Side-chain replacements in a minibinder against a bacterial GFA family protein

The target is a bacterial GFA family protein with the sequence: MAAPAFPERRSPDPPGTPRGSCLCGAAAYRLTAAPQRCVNCHCSRCRRARSAAHGSYLFAAVTYTRGAEVLQLFTLPEAPRFSYAFCSACGSSLPRPAAGPVGIPMGTLDDDPGLRPQLHIFVGSKAPWFEITDDLPQYREFPPGAGG

The starting minibinder has the sequence: DELEEIKRKIEEIIEEIARMLQNGESIEEAYELAYQLFEIAKEADSQEVYDFMLAKLAEVGQEIKNENFQELFSWMILRAFHFAHHGDDDDDDQ

Here is the predicted structure of the unmutated complex.
């Protein structure tokens, strides 16, 4: 199977239906509800899972419109709740299938979701070779709730 | 069955949070109930329970369209994400 060399930018969809896909195009999804939050996570698991300085996540519910059968899950043996989905054909990180909102790896979005990263979490584990240059709030781990 | 009883309790607490916030009650009290939700989910130690909790919050949030509920829901998403990455050892709800 040949992967596309460069994904084409598609025409915008109506509000509330941003779409995403893997590098090779075998898997595709769309949001089924408005995104709730957008964050950059600097924890070491996210850095390794995305092979990047941090993970960038949009939280929303999704449904797969193509290729749900090519998804594989990796579950970390020492932390079984940490898992991520990827395309078995091309390796792209993809949102885990679930009944509710999940963290969508933003690099897979084909459409602008209308929301930008709002904060950085787990900056205590930030890659030493990366510098945060925006003015977004940074949390060593996790922001407190309003009642706290 | 034990799983269904857990889901029923989660639903009851989420509905109470919604009622409190719709009535203009203290957001601090709503967050106390949200911490109870996480304690229930932590004891169940099941991805299915966490997914059910977030799905129910999303459903109720769409029904009531309350800004404080949406902020609490957004915070709950980040907390569920935290558990996925660090588990109980790194939980900051101490």

All structures here are computer models, and all binding effects are predicted from them rather than measured.

(1) Mutant H82N/F83Y/A84F has higher predicted affinity than the starting design. All three replacements lie in binder helix 4. Phe84 keeps the backbone hydrogen bond to target Phe82 and adds side-chain contact with target Arg81, to which the Tyr83 hydroxyl can now hydrogen-bond. Asn82 retains target Phe142 but gives up Phe122. Aromatic rings pair well with arginine, which may explain the gain, although no replacement is tested alone. This mutant becomes the parent sequence, the best design so far, on which further replacements are made.

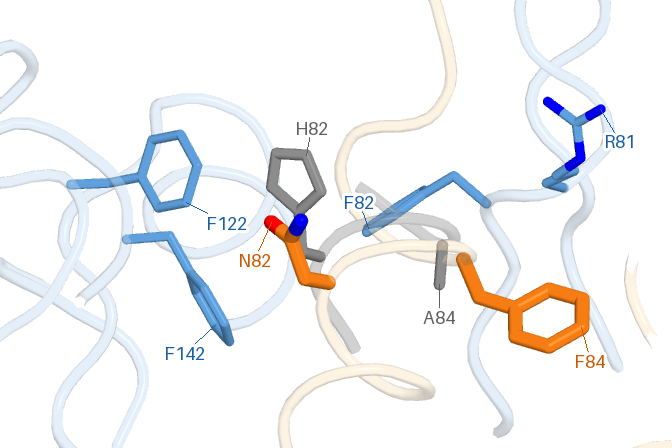
Binder replacements A84F and H82N with target Arg81, Phe82, Phe122 and Phe142, showing old side chains in gray, new ones in orange and target residues in blue. Each close-up shows one of several predicted models, with close polar atoms joined by dashes; the description keeps to bonds found in a majority of the models.

(2) Once L54Y/R79K/F81L/D92H is in the sequence, predicted affinity is much lower. Binder Phe81 sits in a largely hydrophobic pocket formed by target Cys41, Tyr57, Phe59 and Ile121, whereas leucine reaches only Phe59. Tyr54 weakens the contact with target Pro101, and His92 loses the aspartate's hydrogen bonds to target Ser44. An underfilled pocket is a plausible cause among several.

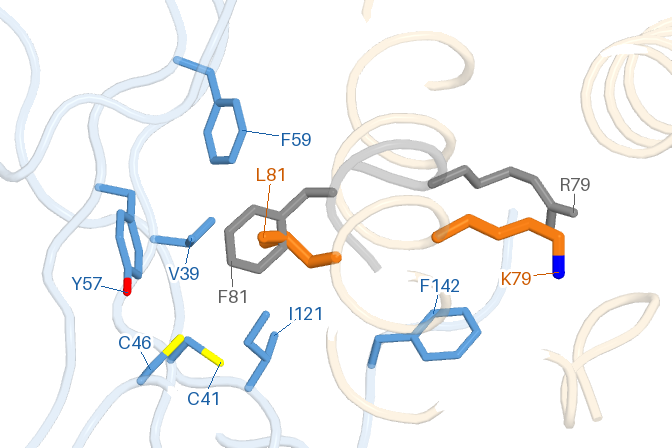
F81L and R79K with target Cys41, Tyr57, Phe59, Ile121 and Phe142.

(3) After L54Y/E71Q/F84Q/H86Y, the binder is predicted to hold the target far more loosely than the parent sequence does. Gln84 trades ring contact with target Arg81 for a hydrogen bond to its backbone, and the backbone bond to target Phe82 disappears. The binder shifts, with Tyr54 meeting target Phe59 instead of Pro101. A new hydrogen bond from Tyr86 to target Ser125 apparently cannot compensate.

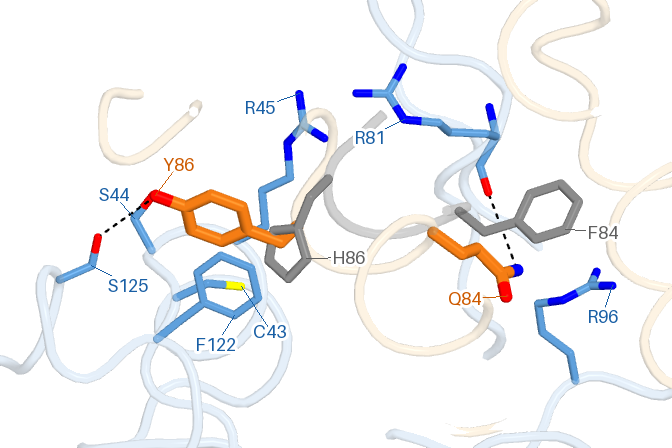
H86Y and F84Q with target Cys43, Arg81, Phe122 and Ser125.

(4) Mutant L54Y/F81W/F84M/D88R has much lower predicted affinity than the parent sequence. Trp81 still occupies the pocket, gaining target Cys46 and losing Ile121. Met84 stays against target Arg81 but lacks the backbone bond to Phe82, while Tyr54 only grazes target Gly100 and Pro101. This mutant and the previous one both introduce Tyr54 and remove Phe84, so either change could be costly.

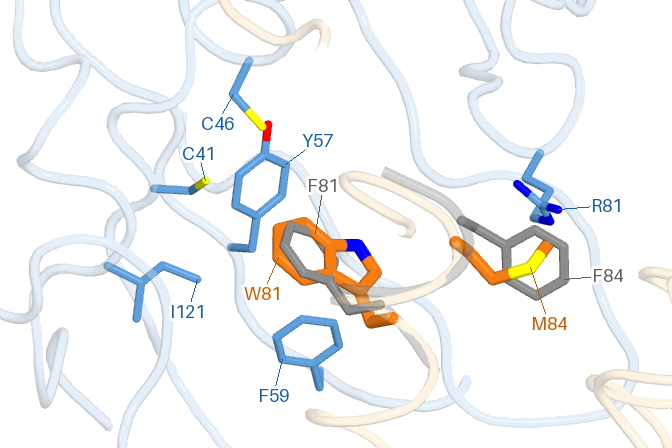
F81W and F84M with target Cys41, Cys46, Tyr57, Phe59, Arg81 and Ile121.

(5) With E28K/E67K/Q70D/R79K in place, affinity is expected to be essentially unchanged. Binder positions 28 and 67 make no lasting contact, and Lys79 brushes target Phe142 as arginine does. The hydrogen bonds from binder Gln70 and Ser74 to target Gln36 both vanish, suggesting that they contribute little.

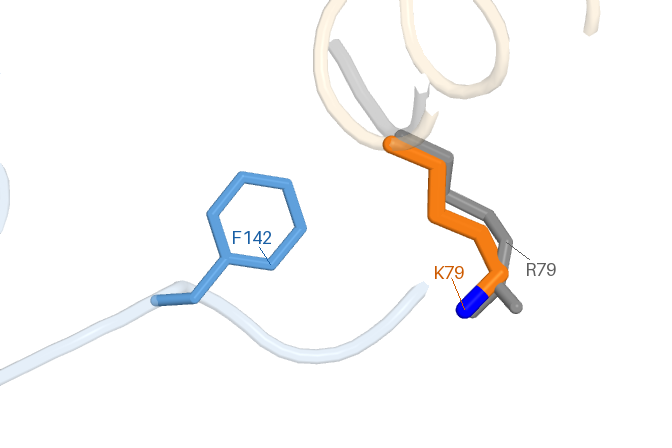
R79K with target Phe142.

(6) After F73I/L78F/F81H/D89Q, the modelled grip on the target is far looser than that of the parent sequence. The smaller, more polar His81 retains only target Phe59. Ile73 loses target Gln36 and Pro101, and neutral Gln89 cannot keep the salt bridge to target Arg45. Phe78 spreads farther than leucine, reaching target Phe59, Ile121 and Pro143, but seemingly does not offset these losses.

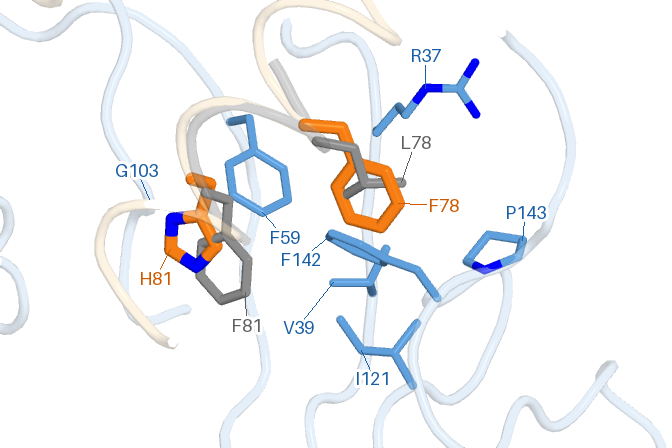
L78F and F81H with target Val39, Phe59, Ile121, Phe142 and Pro143.

(7) Mutant Y31W/L78Y/F81E has much lower predicted affinity than the parent sequence. No reliable binding arrangement emerges, so only the old contacts can be read. Glutamate would put a charge into the hydrophobic pocket that Phe81 fills, and Tyr78 would bring a bulky, hydroxyl-bearing ring to where leucine meets target Val39 and Phe142. Either may be disruptive, and a role for Trp31 cannot be excluded.

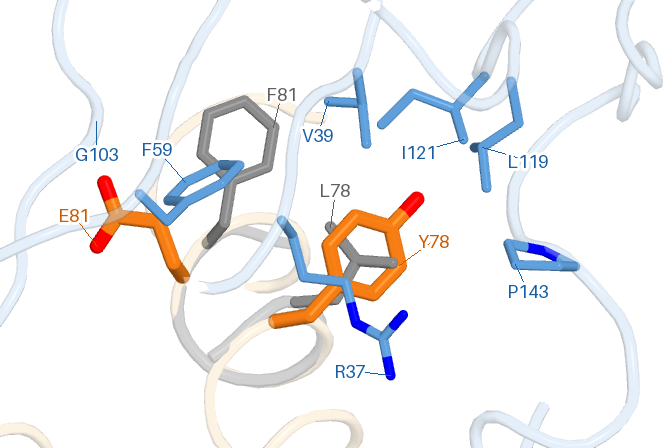
L78Y and F81E with target Arg37, Val39, Phe59 and Ile121.

(8) Once I77F/L78A/F81N/D93Q is introduced, computed affinity falls steeply. The binder's placement is again too uncertain to interpret. In the parent sequence, Ile77, Leu78 and Phe81 form a continuous nonpolar face over target Val39, Phe59 and their neighbours. Alanine and asparagine would strip away much of that face, and phenylalanine at 77 would reshape the remainder.

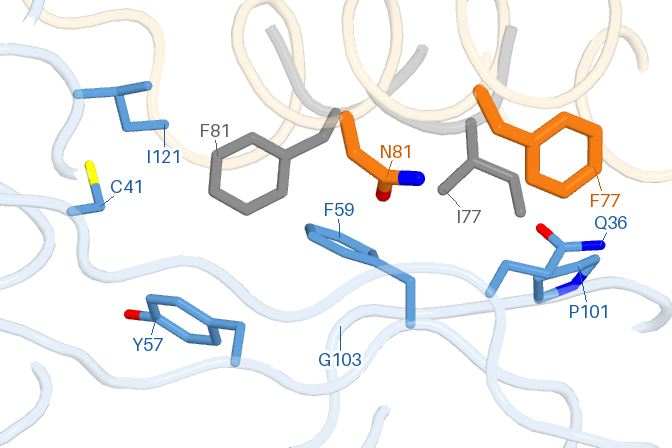
F81N and I77F with target Gln36, Tyr57, Phe59, Pro101 and Ile121.

(9) After E2K/Y35R/D90G, the binder is predicted to hold on about as tightly as the parent sequence does. Binder positions 2 and 90 have no persistent partner, and Arg35 gives up only a glancing contact with target Gly145 and Gly148. These peripheral sites appear to tolerate changes in charge.

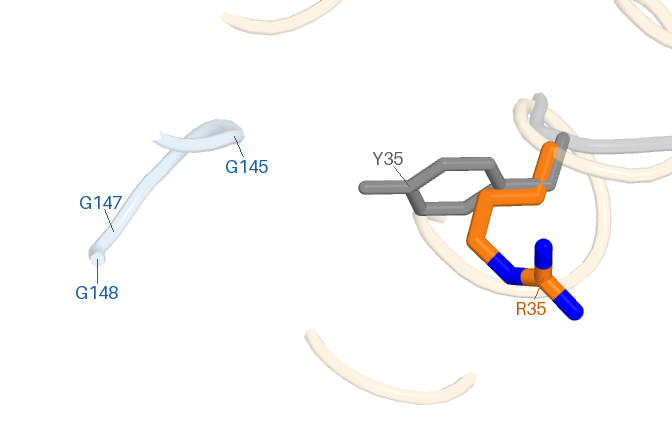
Y35R with target Gly145, Gly147 and Gly148.

(10) Mutant F38M/A58L/E67K/F81W has higher predicted affinity and becomes the new parent sequence. Trp81 keeps target Cys41, Tyr57, Phe59 and Ile121, and its larger ring also reaches Cys46. Leu58, in helix 3, extends to target Ala33, which alanine does not reach, while Met38 and Lys67 make no lasting contact. Fuller nonpolar packing probably explains the gain, though the credit cannot be divided. Since Trp81 also occurs in mutant 4, the predicted loss there more likely stems from the accompanying replacements.

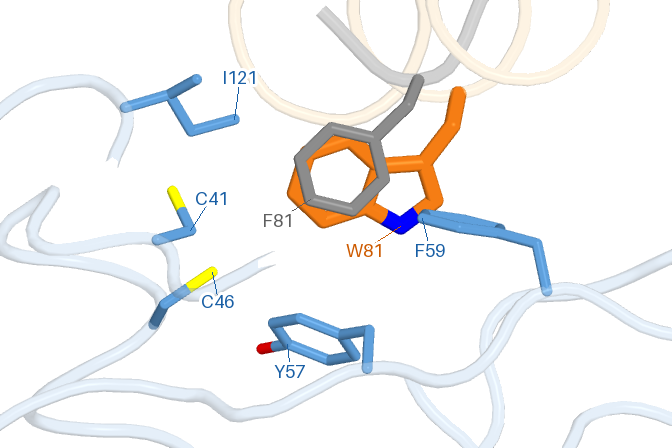
F81W with target Cys41, Cys46, Tyr57, Phe59 and Ile121.

(11) Once Y31R/E39R/A44M is in the sequence, predicted affinity stays about the same. Of these helix 2 positions, only 31 meets the target, and arginine exchanges the tyrosine's contact with target Ala146 for a faint one with Gly148. The target's glycine-rich tail seems to offer little anchorage.

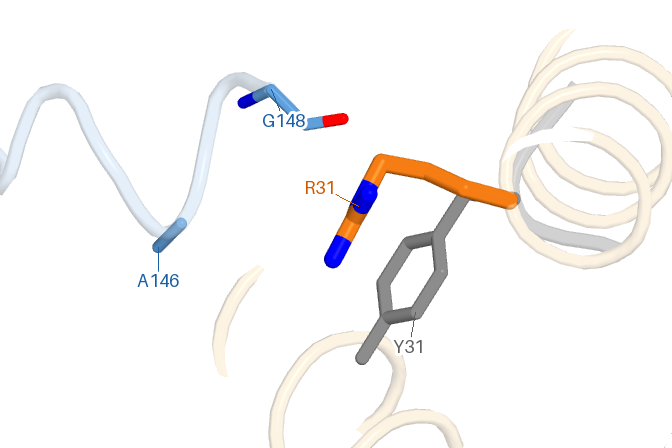
Y31R with target Ala146 and Gly148.

(12) After W81M/N82G/Y83F/F84L, the binder is expected to hold the target far more loosely than the parent sequence does. Met81 reaches only target Phe59, as leucine and histidine do at this position. Leu84 still touches target Arg81 but loses the backbone bond to Phe82, and the binder shifts. Gly82 makes only faint contact and may also destabilize the helix. Losing the rings at 81 and 84 is a likely cause.

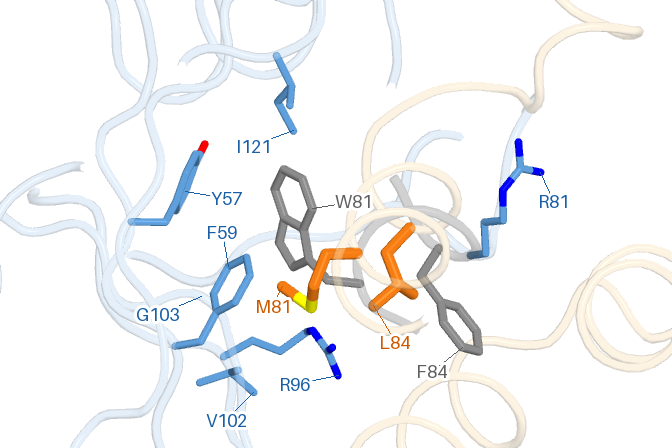
W81M and F84L with target Tyr57, Phe59, Arg81 and Ile121.

(13) Mutant L54R/L58H/L78V has much lower predicted affinity than the parent sequence. The shorter Val78 loses target Val39, and His58 moves from target Ala33 to Ala61 and Pro101. Arg54 hydrogen-bonds to the Pro101 backbone, but binder Phe73 loses its contact with that proline. Polar side chains may suit this nonpolar patch poorly, although the effect of Val78 cannot be separated.

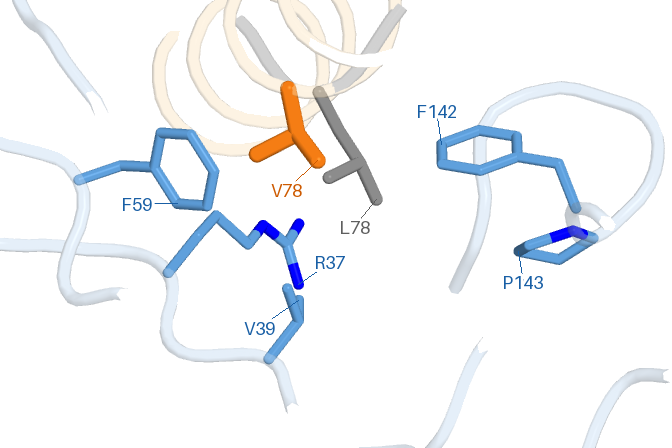
L78V with target Arg37, Val39, Phe59 and Phe142.

(14) With A55T/F73L/Y83W/H85D in place, computed affinity drops sharply. Asp85 forms a salt bridge with target Arg96, but the histidine's backbone hydrogen bond to target Arg45 and its contact with target Phe82 are lost, and the binder shifts. Trp83 remains against target Arg81, whereas Leu73 and Thr55 make only slight contact. The new charge pair appears not to repay the lost fit.

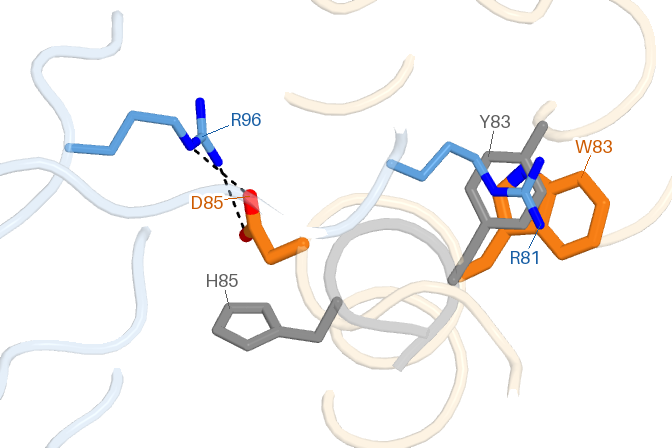
H85D and Y83W with target Arg81 and Arg96, with the old binder superimposed on the new pose.

(15) After Y31R/M76N/D90G, the predicted hold on the target is about as tight as that of the parent sequence. Arg31 lies against target Gly148 instead of Ala146, and binder positions 76 and 90 have no stable partner before or after. The hydrogen bond from binder Gln70 to target Gln36 is again lost without evident cost.

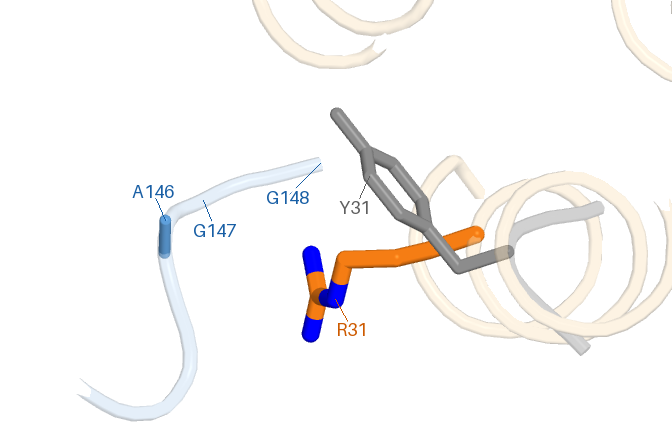
Y31R with target Ala146, Gly147 and Gly148.

The best design overall is mutant 10, which carries F38M/A58L/E67K/F81W/H82N/F83Y/A84F and is predicted, with a confidently modelled interface, to bind better than the start. Its sequence is: DELEEIKRKIEEIIEEIARMLQNGESIEEAYELAYQLMEIAKEADSQEVYDFMLAKLLEVGQEIKNKNFQELFSWMILRAWNYFHHGDDDDDDQ

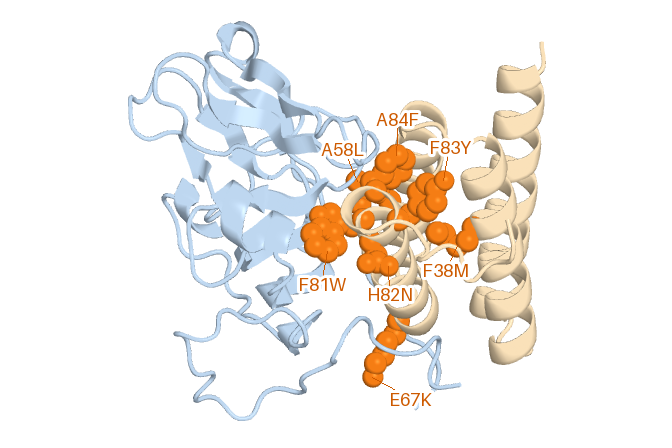
The final complex, with the target in pale blue, the binder in pale orange and side chains that differ from the start as orange spheres.

The predictions favor a binder whose helix 4 presents a large aromatic ring at position 81, tryptophan or phenylalanine, to the pocket around target Tyr57, Phe59 and Ile121. Beside it, they favor hydrophobic Ile77 and Leu78 over target Phe59 and Val39, with Phe73 against Pro101. Tyr83 and Phe84 suit target Arg81, His85 sits against target Phe82, and leucines at 54 and 58 suit the patch near target Pro101 and Ala33. Salt bridges from binder Asp45 and Asp51 to target Arg81 and Arg96 are present in both the starting and final designs but are untested.

The models disfavor smaller, polar or charged residues at binder position 81, tyrosine or arginine at 54, loss of the ring at 73 or 84, and new polar contacts gained at the expense of packing. Each of these appears only alongside other replacements, so the individual costs remain inferences. Binder positions 28, 31, 35, 70 and 90 appear much more permissive.